# Side-chain replacements in a minibinder against 1-deoxy-D-xylulose-5-phosphate synthase

Target sequence: MRKQFSKILLELAEKNPDIYLLVGDIGYQIFDEFKEKLPSRFINLGVCEQSLISFSAGMALEGLKPYVYTITPFLIERPFEQIKLDIDQQNVNVKLVGYADYPTQGPTHAEIDARWLMSRFKNILCYFPEDSKETRDCVIDAYSTNKPCFISLKKDKNAEKSKDDKH

Starting binder sequence: GFSPGAVEVLKKDDDNYKIIAAFTKDGILELYVKNKKKKRSVFVKIPYAVYDYDKYKELSYYAIKNYANQYKKLLDQ

Here is the predicted structure of the unmutated complex.
């Protein structure tokens, strides 16, 4: 799913100059082409998920189209208050993209019921694609709206293991 | 009010709102927002902001816009 997300996001970003990709010191290799082609629209803030959300909400208020990518527990647990206040309550166009396939990396990477947690929000539209084809469809659908969105990426259950599955 | 030694990083003063934002050396965003028409204001301290404004000024500007918008909505009520 990650490779398809990276591919479709770059396609959209080449056509729309308002698209920005923000990461929290992750996404090694998956976004190399985005960084090469669109370096001024790729932002790595380091491990600062709370600030990452607040910056993204401010970017959306200014008419930009920020996509925030990190592993799902880092994305939805650490900045939960900021997601509530900055994104959901303000109903701003931030696309939150989580990747969750690291159950053995320790307690901070433990699986969370992202569907239950993120479905609590009033305005955020949630997507749970099951493969790379659905991932493309979900990203295109989320792009077509100005609503805040959450897209939950996992390992594609129909794909071979990739050597790029490190966070 | 603003802490001694806080560095002002934004001031916007139009017919509707006055907004002043400053960073302390400890990484606290100090934010003043006034609704001039309703004559209501707020002063807040936000520990989540990036304090190195010179290095990250465009990103810090967006965080300030985010917080200012929330307090504008509060003061408009």
């Amino acid at each position: 799913m990650r490779k398809q997300f990276s591919k479709i996001l770059l396609e959209l970003a080449e056509k729309n100059p308002d698209i920005y990709l923000l990461v929290g010191d992750i996404g090694y290799q998956i976004f190399d082409e985005f960084k090469e082609k669109l370096p001024s629209r790729f932002i790595n803030l380091g491990v600062c998920e709370q600030s990452l959300i607040s910056f993204s909400a401010g970017m959306a208020l200014e008419g930009l189209k920020p996509y925030v990518y990190t592993i799902t527990p880092f994305l939805i647990e650490r900045p939960f208050e900021q997601i509530k206040l900055d994104i959901d309550q303000q109903n701003v166009n931030v696309k939150l993209v989580g990747y969750a396939d690291y159950p053995t990396q320790g307690p901070t990477h433990a699986e969370i019921d992202a569907r239950w947690l993120m479905s609590r929000f009033k305005n955020i539209l949630c997507y749970f694609p099951e493969d790379s084809k659905e991932t493309r469809d979900c990203v295109i659908d989320a792009y077509s709206t100005n609503k805040p969105c959450f897209i939950s990426l996992k390992k594609d259950k129909n794909a071979e293991k990739s050597k790029d599955d490190k966070h | 009010g603003f802490s001694p030694g806080a560095v002002e990083v934004l001031k916007k003063d139009d017919d509707n709102y006055k907004i002043i934002a400053a960073f302390t050396k400890d990484g606290i965003l100090e934010l003043y927002v006034k609704n001039k028409k309703k004559k209501r204001s707020v002063f807040v301290k936000i520990p989540y902001a990036v304090y190195d404004y010179d290095k990250y000024k465009e990103l810090s500007y967006y965080a300030i816009k985010n917080y200012a918008n929330q307090y504008k909505k509060l003061l408009d009520q």

The target was 1-deoxy-D-xylulose-5-phosphate synthase, possibly just one domain of it, and the binder was a 77-residue miniprotein. All structures and binding effects below, however plausible, were computed rather than measured.

The target site had a nonpolar patch formed by strand residues Ile43 and Leu45, helical residues Phe55, Ala57, Gly58, Met59 and Leu61, and loop residue Leu64. Its polar groups included Ser51, Ser54, Glu62, Asp86 and Gln90. The binder met this surface with a helix and a preceding loop. Each trial altered the best design so far, called the parent.

## 1. Y67S

Binder Tyr67, in the helix, lay against target Ser54 and hydrogen-bonded to it. The Y67S replacement reduced predicted affinity, and the parent was retained.

The variant could not be placed reliably on the target. Serine kept a hydroxyl group, but was probably too short to deliver it to the same spot or to replace the ring's packing.

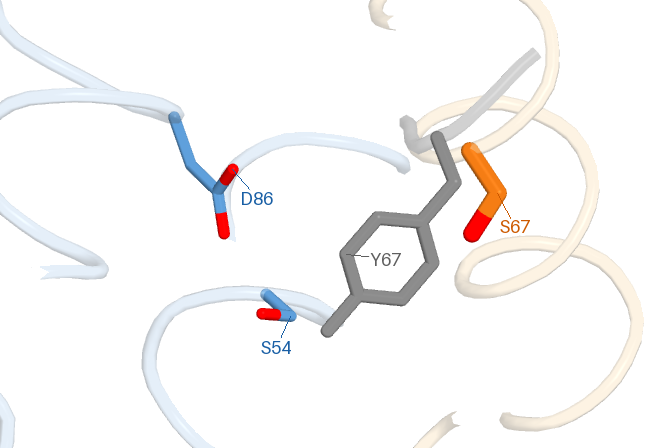
Y67S near target Ser54 and Asp86, with the old side chain in gray, the new one in orange and target residues in blue. In every panel, a dashed line is a polar contact in that particular model; some don't hold up in repeat predictions, and the text doesn't count them.

## 2. Y48Q+L59R

Binder loop residue Tyr48 touched target Gln50, while binder Leu59, in the helix, rested on target Ile43, Leu45 and Phe55. Owing to Y48Q+L59R, the modelled complex weakened greatly, and both replacements were dropped.

No dependable binding geometry emerged. Arginine's charge would plausibly be costly to bury on a nonpolar patch, but this trial could not separate the two changes.

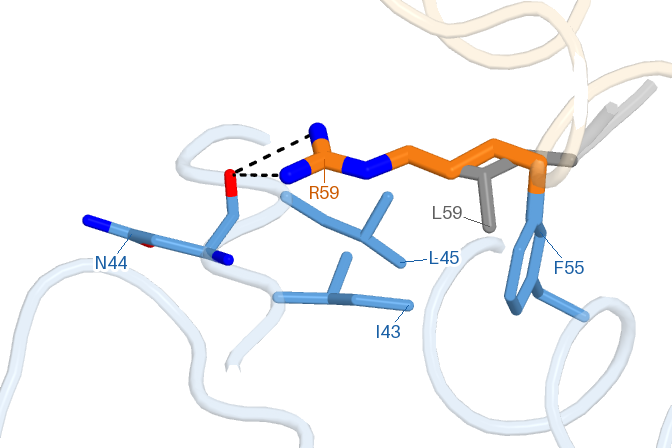
L59R with target Ile43, Asn44, Leu45 and Phe55.

## 3. A49G

Binder Ala49, in the loop, had no lasting contact with the target. A49G was predicted to be a probably neutral change, so the parent stayed.

Glycine did not engage the target either. Removing the methyl group and loosening the backbone apparently mattered little here.

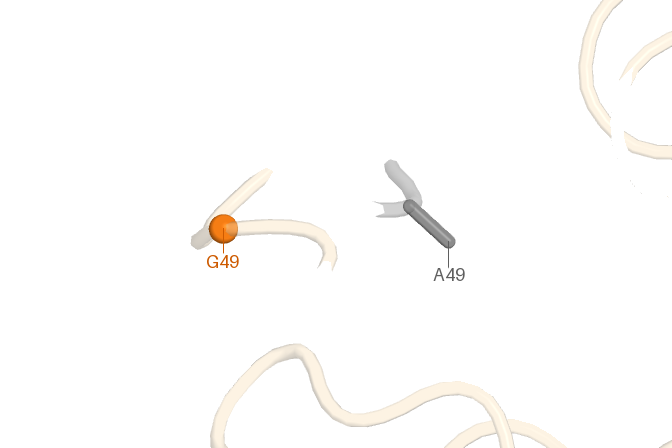
A49G, with the old binder laid onto the new pose and no target residue near enough to draw.

## 4. V50I

Binder loop residue Val50 leaned on target Phe55. Compared with the parent, V50I was predicted to roughly preserve affinity, and it was not adopted.

Isoleucine only grazed target Ser51. Its extra carbon seemed to shift a peripheral contact without adding useful packing.

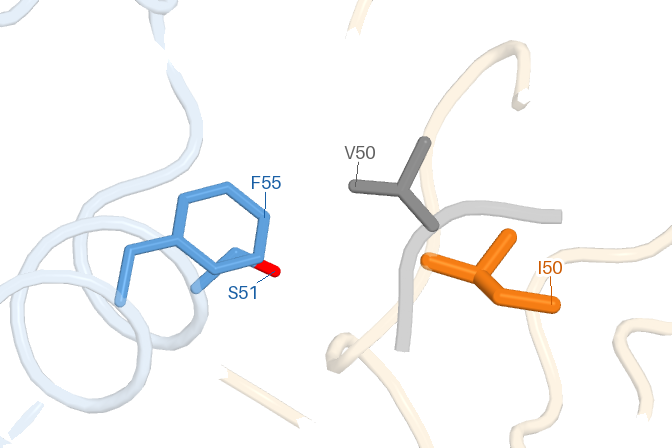
V50I beside target Ser51 and Phe55.

## 5. Y48T

Binder Tyr48, which touched target Gln50, became the smaller, branched threonine. Against the parent, the Y48T variant roughly tied on computed affinity and was set aside.

Threonine just brushed target Ser51. Elsewhere, binder Ala49 gained contact with target Cys48, and binder Tyr61 with target Glu62. These gains may have offset the lost ring, or the ring may have contributed little.

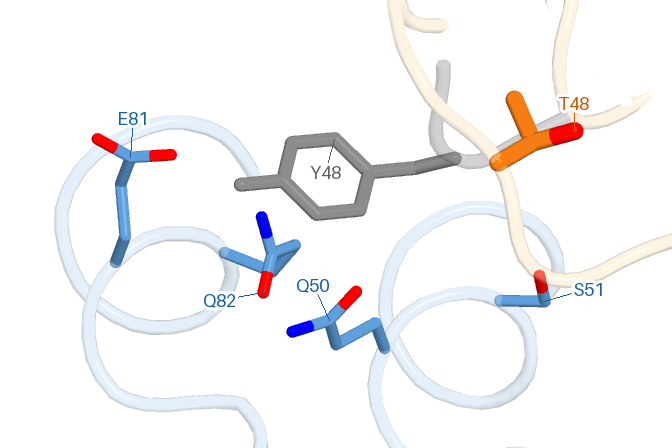
Y48T with target Gln50, Ser51, Glu81 and Gln82.

## 6. L59K

Binder Leu59, seated on target Ile43, Leu45 and Phe55, was now changed alone. The L59K replacement sharply reduced predicted affinity, so leucine remained.

The model found no trustworthy bound arrangement. Lysine would probably have to shed water from its charged tip with no polar partner in return. The same chemistry could account for the result with arginine in trial 2.

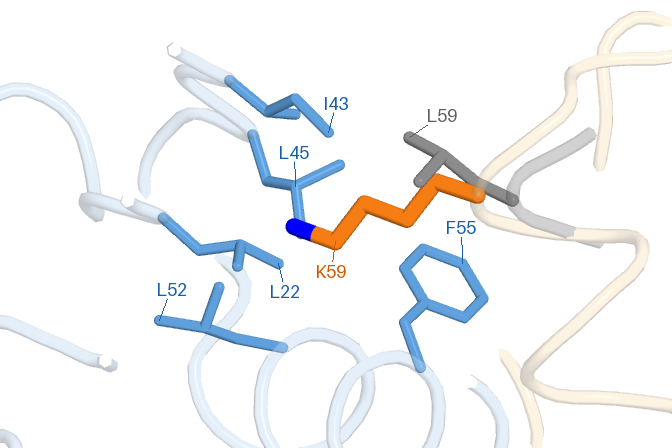
The L59K variant laid onto the parent's pose, with target Leu22, Ile43, Leu45, Leu52 and Phe55.

## 7. N66Y

Binder Asn66, in the helix, sat against target Ala57 and Asp86 and hydrogen-bonded to target Asp86 and Gln90. With N66Y, the complex was predicted to weaken severely, and the variant was discarded.

Its placement was too uncertain to assign contacts. Asparagine's compact amide can both donate and accept hydrogen bonds, and a bulky tyrosine probably could not reproduce that geometry.

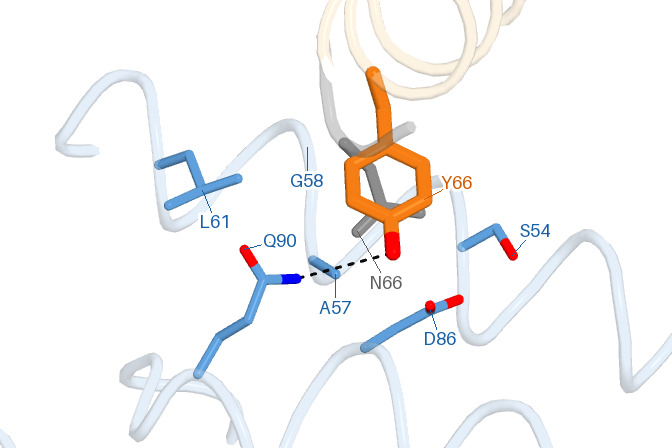
N66Y among target Ser54, Ala57, Gly58, Leu61, Asp86 and Gln90.

## 8. Y67H

Binder Tyr67, the partner of target Ser54, was exchanged for histidine. The prediction marked Y67H as probably a worse binder, and tyrosine was kept.

Again no reliable complex emerged. Histidine offered a ring and hydrogen-bonding atoms, but with a shorter reach. Together with the serine result, this suggested that tyrosine's full length mattered.

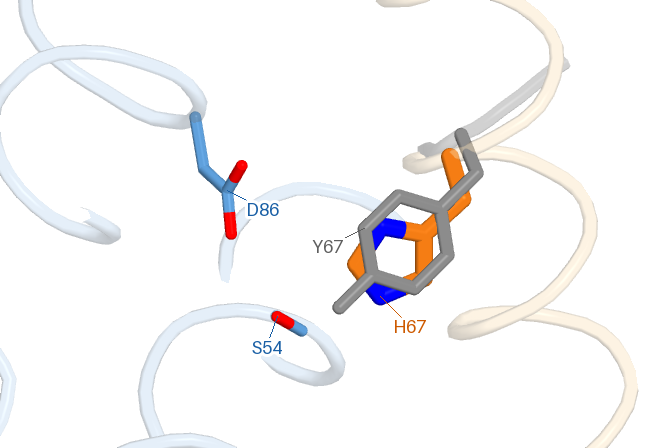
Y67H near target Ser54 and Asp86.

## 9. A49G+S60I

Binder Ala49 made no persistent target contact, and binder Ser60, in the helix, only skimmed target Phe55. Compared with the parent, A49G+S60I was predicted to enhance affinity, and it became the new parent.

Binder Gly49 still lacked a steady contact, and Ile60 touched target Phe55 only lightly, so the contacts did not explain the gain. Because A49G alone had been neutral, S60I was the likelier contributor, although it was never tried without the glycine.

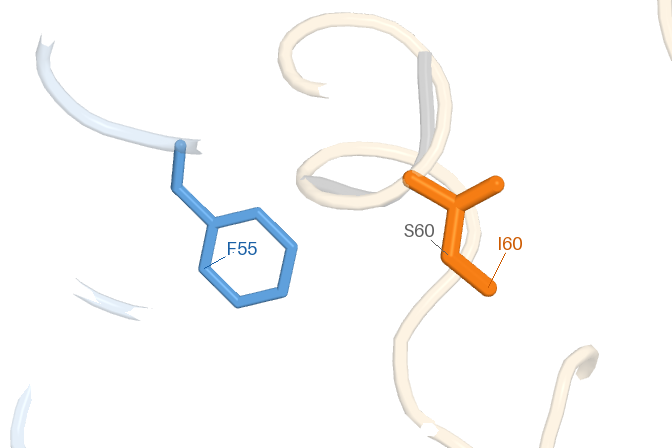
S60I beside target Phe55.

## 10. Y56V+K65L

In the binder helix, Tyr56 rested on target Leu45, while Lys65 lay against target Glu62 and formed a salt bridge with it. Against the parent, the Y56V+K65L variant lost on predicted affinity and was not carried forward.

Binder Val56 had no stable contact, whereas Leu65 met target Leu61 and Glu62. The binder also shifted: its Ile28 and Lys45 reached target Cys48, and its Val44 reached target Phe55. Meanwhile binder Leu59 lost target Ile43, and binder Tyr62 lost target Leu64. Poorer seating of the helix may have outweighed the new contacts, but neither replacement could be blamed alone.

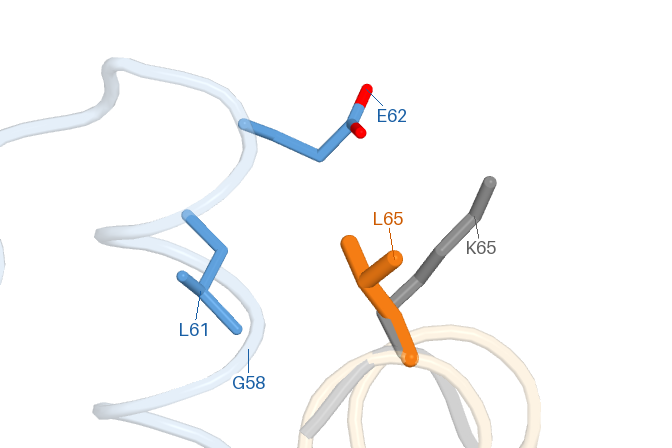
K65L with target Gly58, Leu61 and Glu62.

## 11. Y56F+Y62F

Binder Tyr56 touched target Leu45, and binder Tyr62, also helical, spread across target Phe55, Gly58, Met59, Glu62 and Leu64. The Y56F+Y62F replacements greatly lowered predicted affinity, leaving the parent unchanged.

Although only the hydroxyl groups were removed, the variant had no convincing docked position. At least one hydroxyl therefore seemed important, for reasons that the parent's packing contacts did not reveal.

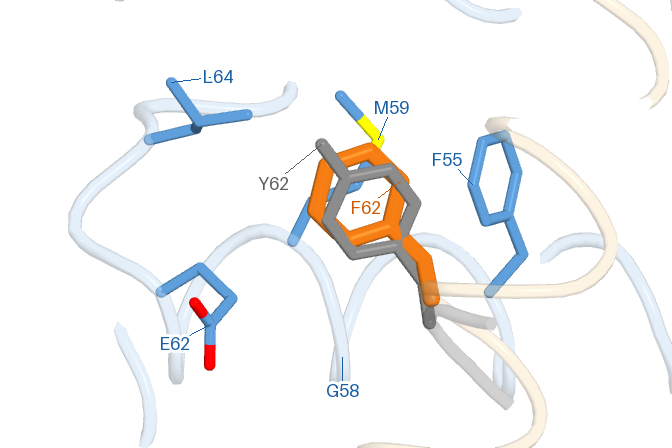
Y62F among target Phe55, Gly58, Met59, Glu62 and Leu64.

## 12. Y48I

In the current parent, binder Tyr48 lay against target Phe55 and made a backbone hydrogen bond to target Ser51. Owing to Y48I, the modelled complex strengthened greatly, and this variant became the parent.

Isoleucine kept the backbone bond but not the ring's packing, and binder Tyr61 gained a hydrogen bond to target Glu62. The benefit may thus have been indirect, with a compact nonpolar residue letting the loop and helix settle better. Threonine had been neutral in the earlier parent, so removing the ring was probably not the whole explanation.

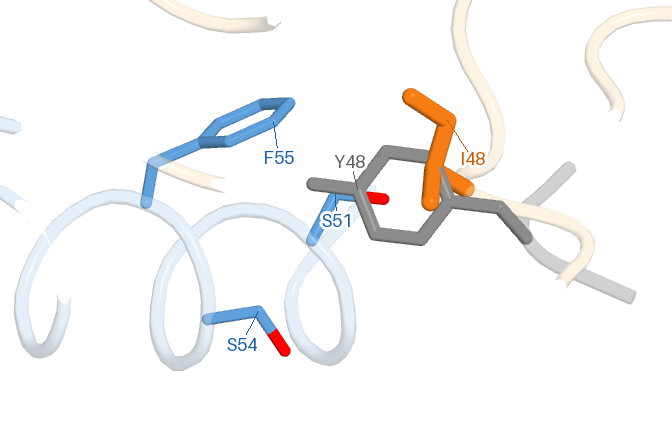
Y48I with target Ser51, Ser54 and Phe55.

## 13. N66G

Binder Asn66 now nestled against target Ser54, Ala57 and Asp86, still hydrogen-bonding to Asp86 and Gln90. By prediction, N66G was probably a much worse binder, and it was rejected.

No bound structure could be trusted. Glycine removed the amide and may also have destabilized the helix. Since both a larger and a smaller residue fared badly, loss of asparagine's close polar fit was the simplest shared explanation.

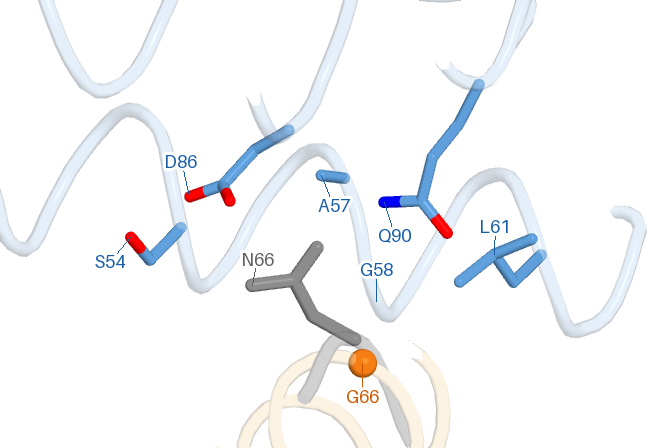
N66G among target Ser54, Ala57, Gly58, Leu61, Asp86 and Gln90.

## 14. Y62T

Binder Tyr62 covered target Phe55, Gly58, Met59, Glu62 and Leu64. Compared with the parent, Y62T was predicted to reduce affinity drastically, so tyrosine stayed.

The variant's position on the target was unresolved. A glycine in a helix, such as target Gly58, leaves room for a ring to lie close, and threonine was probably too small to fill that space.

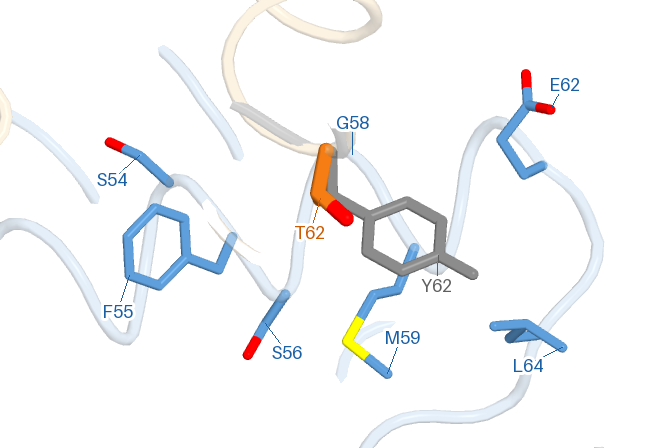
The Y62T variant laid onto the parent's pose, with target Ser54, Phe55, Ser56, Gly58, Met59, Glu62 and Leu64.

## 15. K65V

In this parent, binder Lys65 touched target Glu62 without a salt bridge. Against the parent, the K65V variant won on predicted affinity and was adopted.

Valine contacted target Gly58 and Leu61 as well as Glu62, so broader nonpolar packing probably outweighed the lost charge. Leucine had also reached target Leu61 in trial 10, where the loss might have reflected Y56V, leucine's different shape or the different parent.

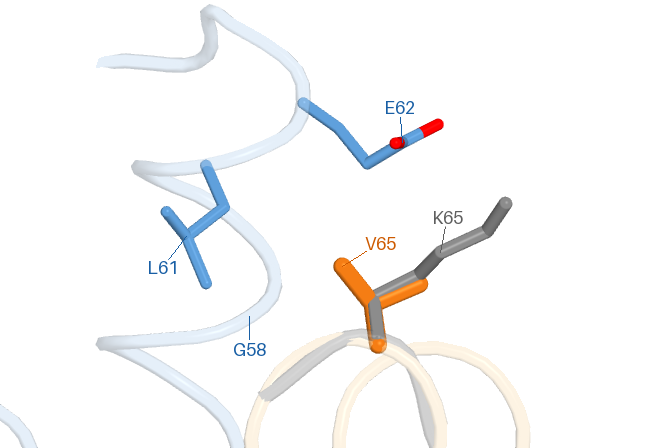
K65V with target Gly58, Leu61 and Glu62.

## The best design and what the target favored

The best design carried Y48I+A49G+S60I+K65V and was predicted to bind far better than the starting design, with a confidently modelled interface.

Final binder sequence: GFSPGAVEVLKKDDDNYKIIAAFTKDGILELYVKNKKKKRSVFVKIPIGVYDYDKYKELIYYAIVNYANQYKKLLDQ

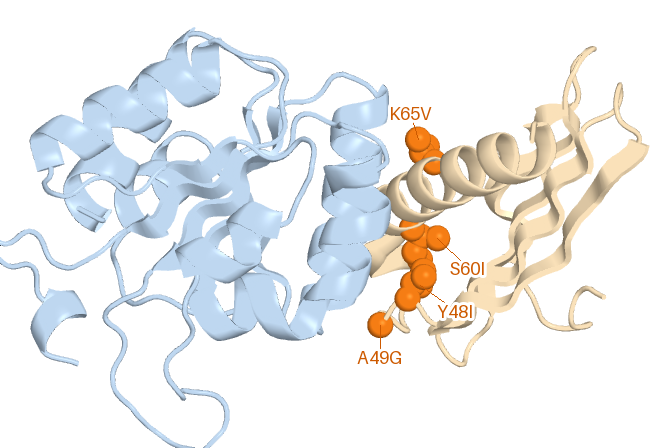
The whole final complex, with the target in pale blue, the binder in pale orange and side chains that differ from the start as orange spheres.

The predictions favored a binder helix that joined nonpolar packing to well-placed hydrogen bonds. The packing centered on an aliphatic Leu59 over target Ile43, Leu45 and Phe55, and an aromatic Tyr62 over target Gly58 and its neighbors. Binder Val50, Tyr56 and Ala63 extended this surface, and valine was preferred to lysine at binder position 65.

On the polar side, the predictions favored the small amide of binder Asn66 for target Asp86 and Gln90, and the long reach of binder Tyr67 for target Ser54. Binder Tyr61, Asn69 and Gln70 hydrogen-bonded to target Glu62, Gln90 and Asp86, respectively, but were never varied. The binder loop was more tolerant and did best with isoleucine at 48, while isoleucine at helix position 60 was favored alongside Gly49.

The binder changes to avoid, by these predictions, were a positive charge at 59, a small residue at 62, a bulky or absent side chain at 66, a shorter one at 67, and removal of the hydroxyls at 56 and 62 together.